The target is a DUF4304 domain-containing protein from Bacteroidota.

Target sequence, possibly a single domain of the protein: MMTMLSNDVLKHFGFLVNEFGFVKLPEYHYVREIHNEFAGGGMIIKLTYDGGFWLNILVPKFDISPILNGEKRTVDYDNSLFKVYDLGNLDLDKKIYNAVSIENFSEKELWYYARLLRENPEILKGDLRKLKWKFWLLKKLRLR

Starting nanobody (VHH), numbered sequentially along the chain: EVQLVESGGGLVQAGGSLRLSCVASGITSSLDYMAWYRQPPGNERDWVATIGLGSTYYADSVKGRFTVSRDNAKNTLYLQMNSLEPEDTATYYCWDFFDDIWGQGTLVTVSS

This is the structural model for those sequences.
């Protein structure tokens, strides 16, 4: 089970490393949560699994270069150290979600989150103004 | 109140160089994540470059020609623009990510 989740994370999010030059931090476990993190583009993309996936985009308020150059392998999770964009459990667009032939629910969540990122390559390259605008739009859609 | 003021724009011939400055006044923590955007005449604002703490990022159209940098002692963000092309003609704005504050812009005109 845990090996399948790790493989699914890399399957769907490996493009961050291979196409956008992100650095993958080691997977870690805290209580029941499994965390996978990718650093690049001025942000940290954090996937948390605890019966389902949550996506957070963290913009660090500290010097991230030790993480990017491999000198530091961990991130401090004090919320005061980040601007947090919490996508949480999105109310997924059922039309798009149901059109994909992925049977595993957690893998469908990964596919959907990865699709949102793939559709916004300028954000992944460092256009953080688009990150603010895209997050506002997604938040507005969730209130429906 | 934080204010951002760009300067250094002007008329330059293609192939030339220009250095833009963005001076921040007020509370100084706003320099942690800064960016340059540009608005060509009659067009929307386009991303140019981002500078964070320990990292820089560039739009594909300016990579290798433009360099973003920061001098924290002077609360100033710089954009060094080399090998300028007529397509670089735009009003250039600096932007503070955390405070969501824009400068008023500085016009760059590149003639052929």
């Amino acid at each position: 089970m845990m090996t399948m989740l790790s493989n699914d994370v890399l399957k769907h999010f490996g493009f961050l490393v291979n196409e956008f030059g992100f650095v993958k931090l080691p997977e870690y476990h805290y209580v029941r949560e499994i965390h996978n993190e990718f650093a690049g583009g001025g942000m940290i993309i954090k996937l948390t699994y605890d019966g389902g996936f949550w996506l957070n985009i963290l913009v660090p308020k500290f010097d991230i270069s030790p993480i990017l150059n491999g000198e530091k392998r961990t991130v401090d999770y004090d919320n005061s150290l980040f601007k947090v964009y919490d996508l949480g459990n999105l109310d997924l667009d059922k039309k798009i979600y149901n059109a994909v032939s992925i049977e595993n629910f957690s893998e469908k969540e990964l596919w959907y989150y990865a699709r949102l990122l793939r559709e916004n390559p300028e954000i992944l390259k460092g256009d953080l103004r688009k990150l603010k605008w895209k997050f506002w739009l997604l938040k507005k859609l969730r209130l429906r | 109140e934080v204010q951002l003021v760009e300067s250094g724009g002007g008329l330059v011939q293609a192939g030339g160089s220009l250095r833009l400055s963005c001076v921040a006044s007020g509370i100084t923590s706003s320099l942690d994540y800064m960016a340059w955007y540009r608005q060509p005449p009659g067009n929307e604002r386009d991303w140019v470059a981002t500078i964070g703490l320990g990292s820089t990022y560039y739009a594909d159209s300016v990579k290798g020609r433009f360099t973003v940098s920061r001098d924290n002692a002077k609360n100033t963000l710089y954009l060094q623009m080399n090998s300028l092309e007529p397509e670089d003609t735009a009003t250039y704005y600096c932007w503070d990510f955390f405070d969501d504050i824009w400068g008023q812009g500085t016009l760059v005109t590149v003639s052929s």

All structures and changes in binding described here are predictions, not measurements.

Bearing the F97P swap in CDR3, the binder is predicted to bind far less strongly than the starting design, which serves as the template. Its F97 lies against target V59, K83, Y85, L128 and K132, and its backbone hydrogen-bonds to K132. With proline, the model cannot place the binder reliably. Proline removes the aromatic ring and constrains the backbone, and either change could be responsible.

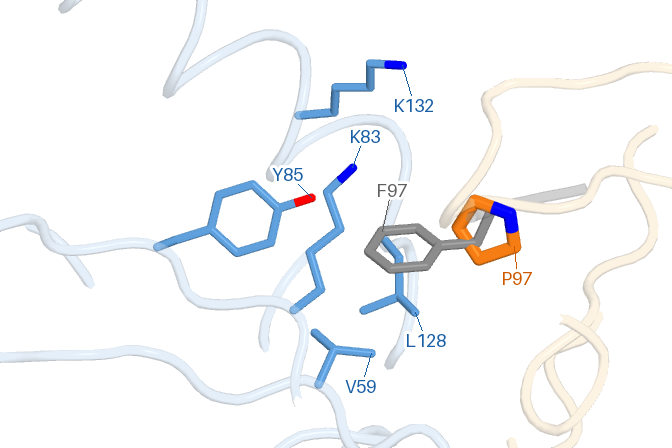
F97P near target V59, K83, Y85, L128 and K132, with the old side chain gray, the new one orange and target residues blue. Only one of the repeated predictions is pictured each time, with dashes for its possible hydrogen bonds; the discussion ignores those that don't recur across predictions.

F97H, at the same position, is predicted to disfavor binding heavily, and again no dependable binding arrangement emerges. Histidine keeps a flat ring but is smaller and more polar, so it probably makes a poor partner for the hydrophobic V59 and L128 of the target.

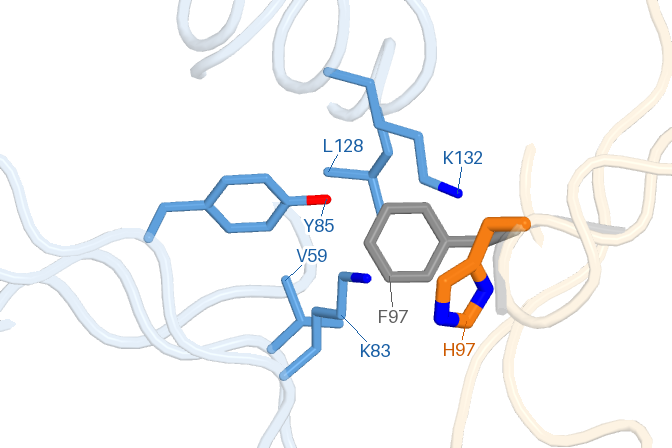
F97H laid onto the template's pose, beside target V59, Y85 and L128.

Per the model, F97L/D100E probably impairs recognition severely. Leucine still reaches target V59 and L128 but loses K83, Y85 and K132. Nearby in CDR3, where D100 only grazes target K132, the longer glutamate forms salt bridges with K83 and K132. The swaps are not tested separately, but the new charge pairs appear unable to make up for the missing ring.

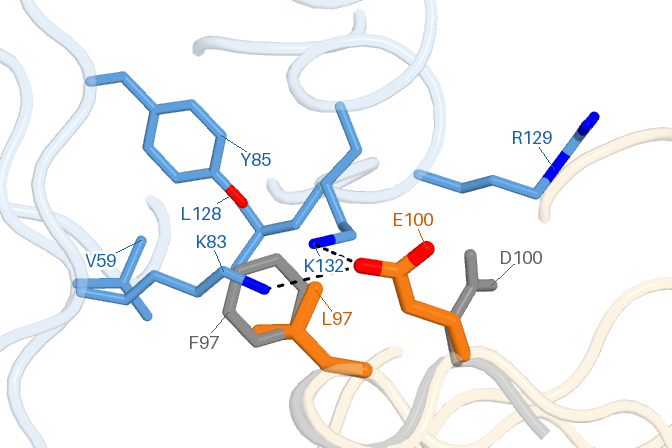
F97L/D100E with target V59, K83, L128 and K132.

W95L, also in CDR3, is expected to destabilize the complex greatly. The template's W95 rests against L128, R129 and K132 on a target helix, and the leucine candidate has no well-defined pose. A broad indole can cover both a leucine and the long stems of basic side chains, a task for which leucine is probably too small.

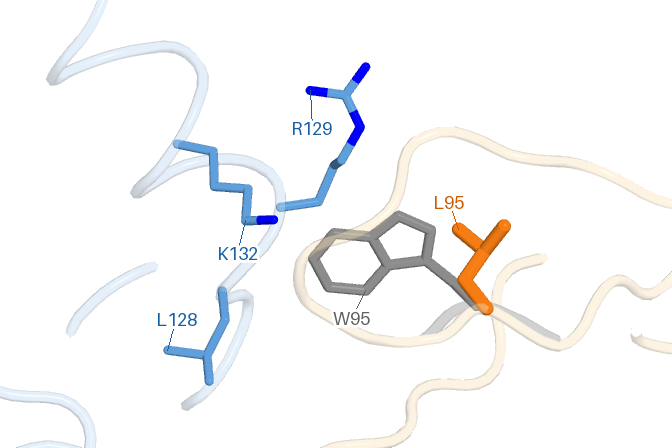
W95L laid onto the template's pose, facing target L128, R129 and K132.

The G54L/Y57E candidate, altered in CDR2, looks like a much worse binder in the prediction. G54 only brushes target D63 and S65, whereas leucine touches I64. Y57 lies over target G41, G42 and G126 and hydrogen-bonds to the G42 backbone. Glutamate loses G42, although binder Y33 picks up a hydrogen bond there. Glycines expose flat backbone that plausibly suits a ring better than a charge, but the swap at 54 may share the blame.

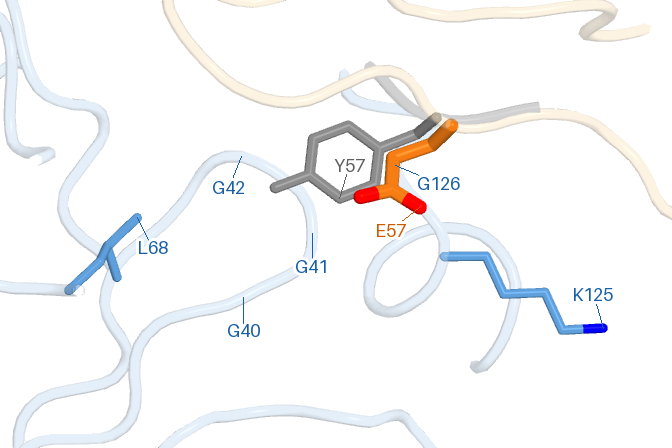
Y57E beside target G41, G42 and G126.

With F98I in CDR3, the binder is predicted to bind less strongly. F98 meets target V59, K61 and K83, while isoleucine makes no lasting contact. The pose shifts, and binder Y33 loses its contact with target P60. The shorter, branched side chain seems unable to reach the lysine stems as the ring does.

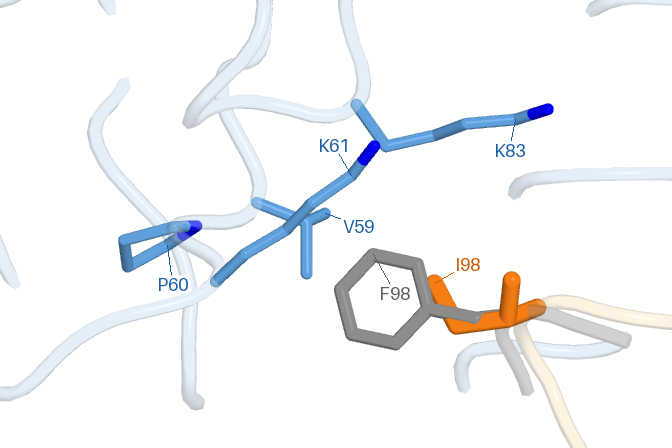
F98I with target V59, P60, K61 and K83.

The pair L53H/F97E is computed to weigh heavily against binding. In the template, L53 of CDR2 lies along the target loop at K61, F62 and D63 and shares a backbone hydrogen bond with I64. The candidate cannot be docked with confidence. A charge against target V59 and L128 could suffice to explain this, so little is learned about position 53.

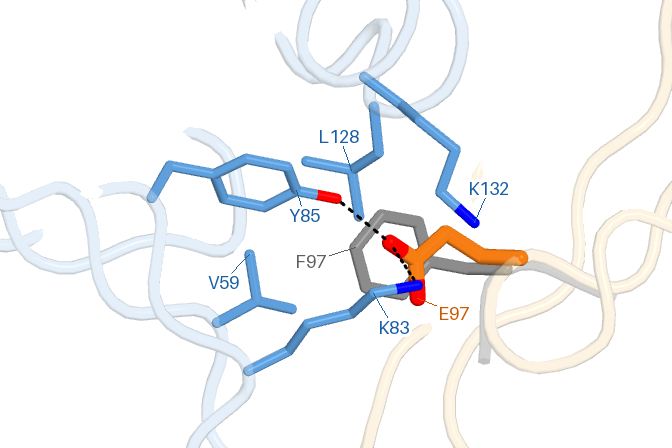
F97E with target V59, K83, Y85, L128 and K132.

According to the model, Y33R in CDR1 probably leaves recognition intact. Y33 touches target G42, V59, P60 and L128. Arginine keeps L128 and hydrogen-bonds to the G42 backbone, giving up V59 and P60. The tyrosine ring thus appears dispensable, but with no clear gain the template stays as it is.

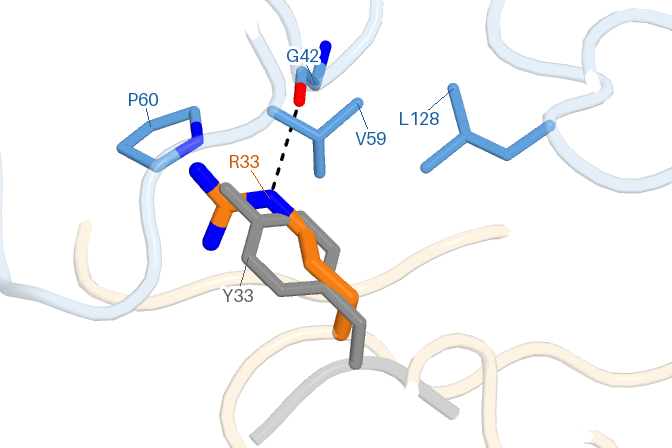
Y33R among target G42, V59, P60 and L128.

The predicted outcome of G54Q/D100Y is a far less stable complex, with no trustworthy pose. Both original residues barely reach the target, G54 at D63 and S65 and D100 at K132, so lost contacts explain little. Glycine may allow a turn that CDR2 needs, or the added bulk at either site may be hard to accommodate.

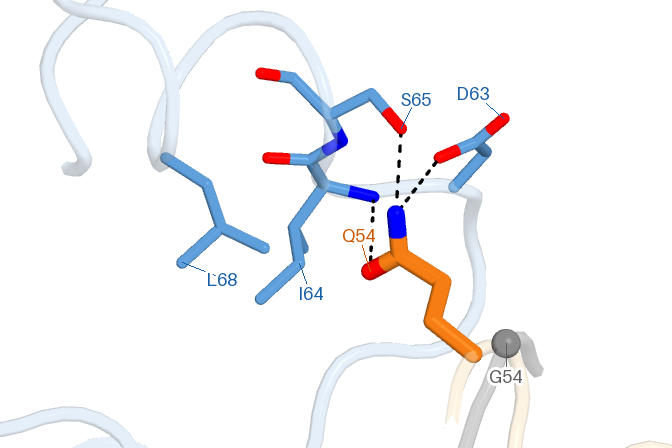
G54Q near target D63, I64 and S65.

The Y57F candidate is modelled as neither a better nor a worse binder than the template, and is not kept. Phenylalanine stays against target G41 and G42 while losing the G126 contact and the hydrogen bond to G42. This isolates the tyrosine hydroxyl and suggests that it contributes little.

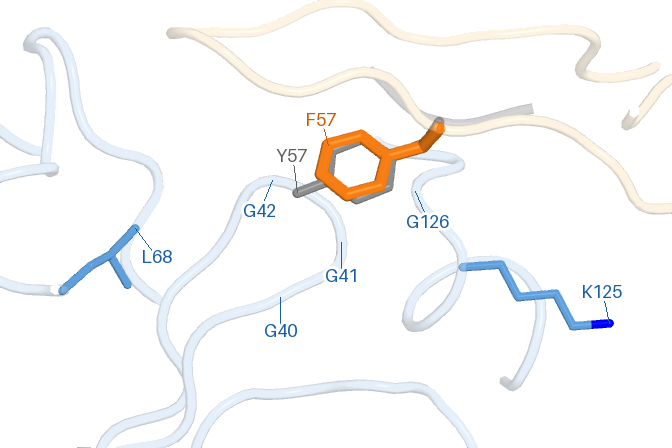
Y57F beside target G41, G42 and G126.

Carrying L53G/F97P, the binder is expected to bind far more weakly, and its placement is uncertain. Glycine removes the side chain that lies along target K61 to D63, and proline removes the ring at V59 and L128. Since F97P alone gives a similar result, the effect of L53G cannot be read.

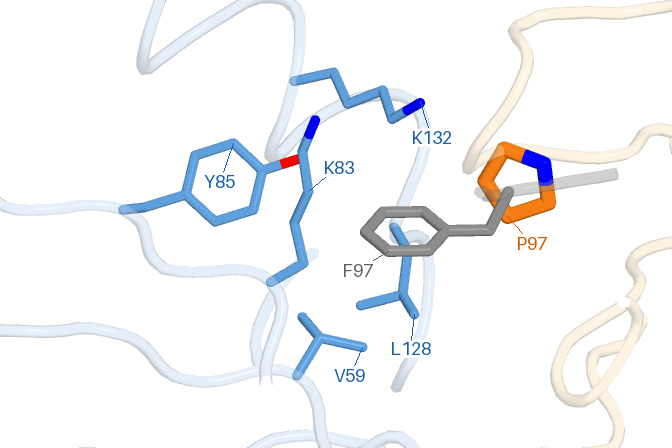
F97P laid onto the template's pose, near target V59, Y85 and L128.

Together, Y33F/Y57I strongly disfavor binding in the model, which finds no convincing arrangement. Both original tyrosines touch target G42. Position 33 loses only a hydroxyl, whereas 57 trades a flat ring for a branched side chain. The latter is the likelier cause, though the pair does not establish it.

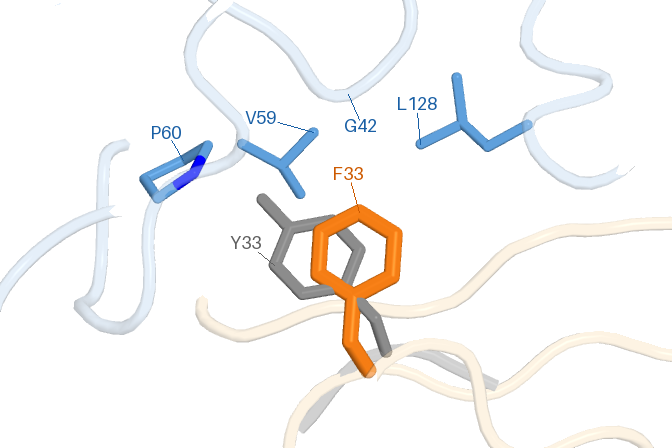
Y33F with target G42, V59, P60 and L128.

Per the model, F97W probably impairs recognition badly. Yet tryptophan touches the same target residues as phenylalanine, V59, K83, Y85, L128 and K132, and keeps the backbone hydrogen bond. The contacts do not explain the drop, though the larger ring may fit the site less comfortably.

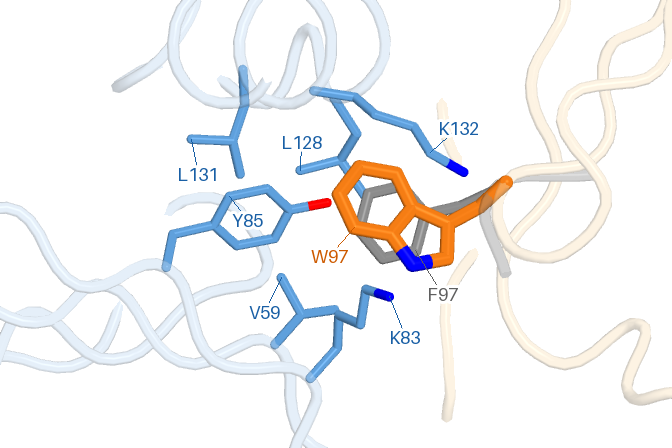
F97W among target V59, K83, Y85, L128 and K132.

Y33P is predicted to stabilize the complex, and this candidate becomes the template. Proline retains the tyrosine's contacts with target V59 and L128 and gives up G42 and P60, while binder Y57 gains target G40. A compact, rigid residue may steady the end of CDR1 or let CDR2 settle against the target's glycine-rich loop.

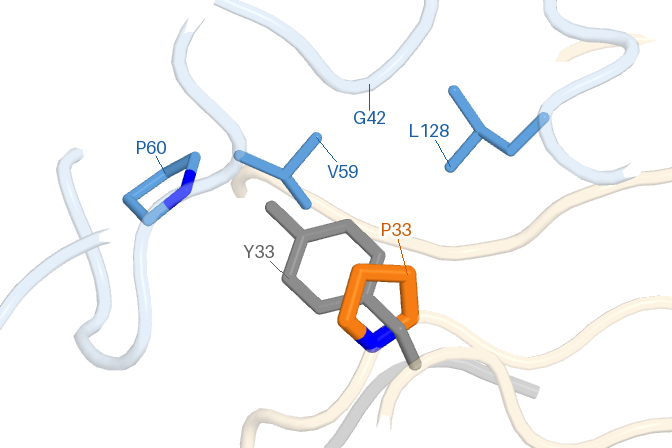
Y33P with target G42, V59, P60 and L128.

The F97P candidate, now built on P33, looks like a worse binder than the new template in the prediction. Of the phenylalanine's partners, proline keeps only target L128. Binder D100 gains a salt bridge to target K132, and Y57 a hydrogen bond to the G41 backbone. However, Y57 loses its packing against G42, W95 loses K132, and binder D60 loses its salt bridge to target K125. The damage appears to spread well beyond the swapped residue.

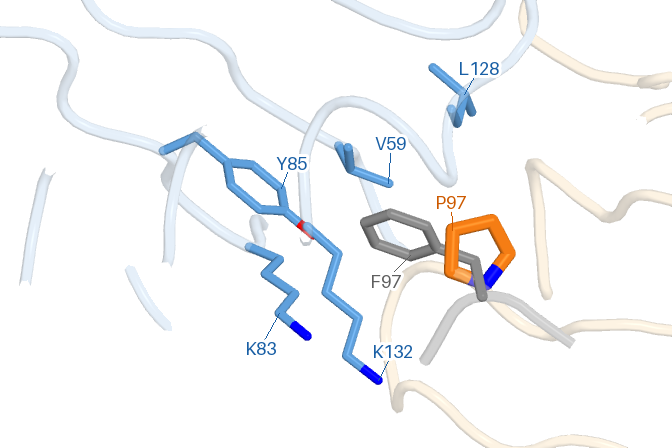
F97P in the P33 template, near target V59, K83, Y85, L128 and K132.

Bearing L31I/Y57I, the binder is predicted to bind less strongly. In CDR1, residue 31 moves from target F62 and D63 to K61. Y57 spans target G40 to G42 and hydrogen-bonds to G42, whereas isoleucine touches only G41. Binder P33 also loses target L128. The result fits a preference for a ring at 57, although L31I may contribute.

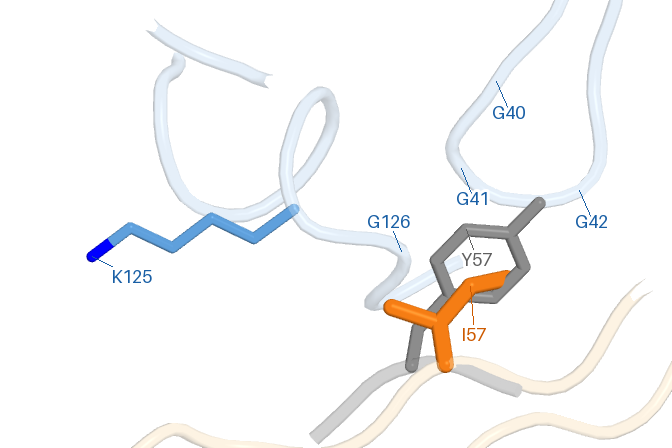
Y57I beside target G40, G41 and G42.

L53S has a roughly neutral influence on computed binding and is not carried forward. In this template, L53 sits against target G42 and P60, while serine only skims F62, D63 and I64. The leucine's contacts therefore seem to add little.

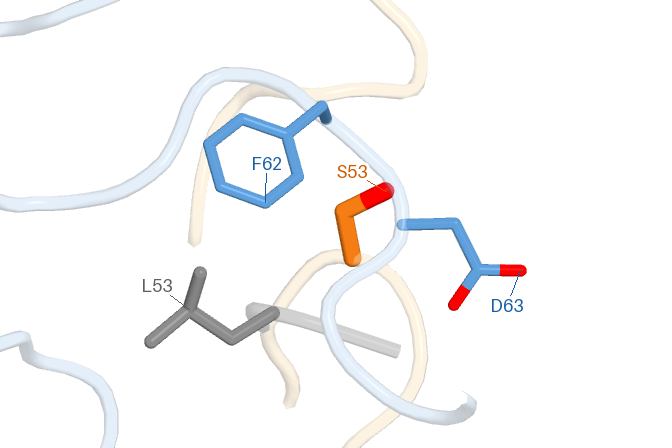
L53S near target F62 and D63, with the old binder laid onto the new pose.

Per the model, T28D/S29N in CDR1 probably enhances recognition, and both swaps enter the template. Neither position makes steady contact with the target before or after. Elsewhere, binder L53 gains target A39 and G40, F98 gains F82, and P33 loses L128. Any benefit is presumably indirect, perhaps through loop shape or the added negative charge near a lysine-rich surface, and neither swap can be credited alone.

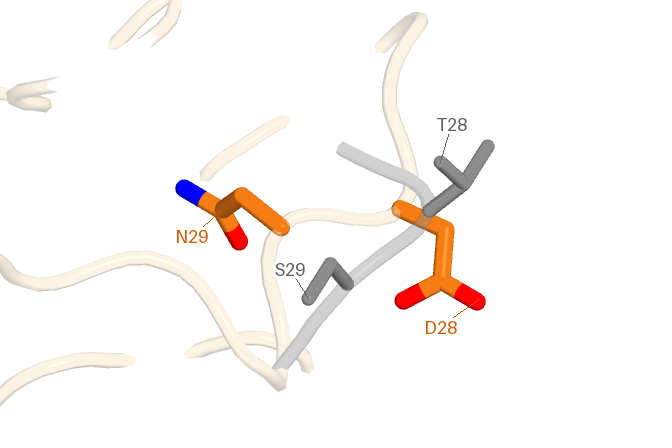
T28D/S29N, with no target residue close enough to be drawn.

The best design overall carries T28D/S29N/Y33P. It is predicted to bind better than the starting design, with moderate confidence in the modelled interface.

Final sequence: EVQLVESGGGLVQAGGSLRLSCVASGIDNSLDPMAWYRQPPGNERDWVATIGLGSTYYADSVKGRFTVSRDNAKNTLYLQMNSLEPEDTATYYCWDFFDDIWGQGTLVTVSS

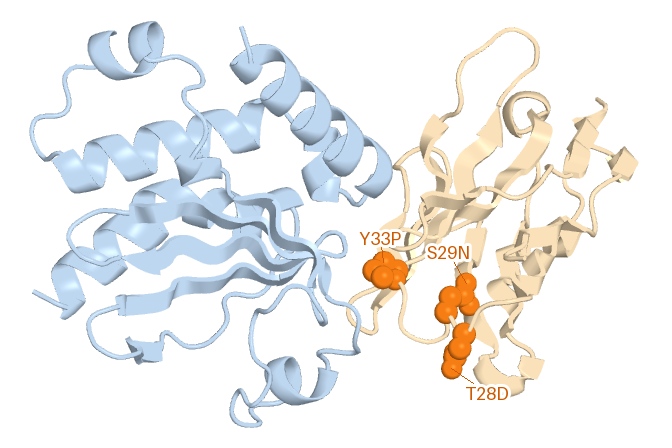
The final complex, with the target pale blue, the binder pale orange and the side chains that differ from the start as orange spheres.

Against this target, the predictions favor aromatic side chains in CDR3, laid over hydrophobic residues and the stems of lysine and arginine. Binder position 97 wants phenylalanine between target V59, K83, Y85, L128 and K132, since smaller, more polar and larger replacements all fare worse. W95 suits the helix at target L128, R129 and K132, and F98 suits K61 and K83. Over the target's G40 to G42 loop, binder position 57 appears to need a flat ring, with the hydroxyl optional.

The binder's framework residues Y37, W47, D60 and W102, with T50 of CDR2, hold the target stretch from K125 to R129 through packing, hydrogen bonds and a salt bridge, though none is varied here. Position 53 tolerates serine, and predicted gains come from CDR1, with proline at 33 and the D28/N29 pair outside the contact surface. The predictions argue against trading the rings at 57, 95, 97 and 98 for aliphatic or charged side chains, even when new salt bridges appear nearby. Less firmly, because it is only tried alongside other swaps, they also discourage enlarging binder G54.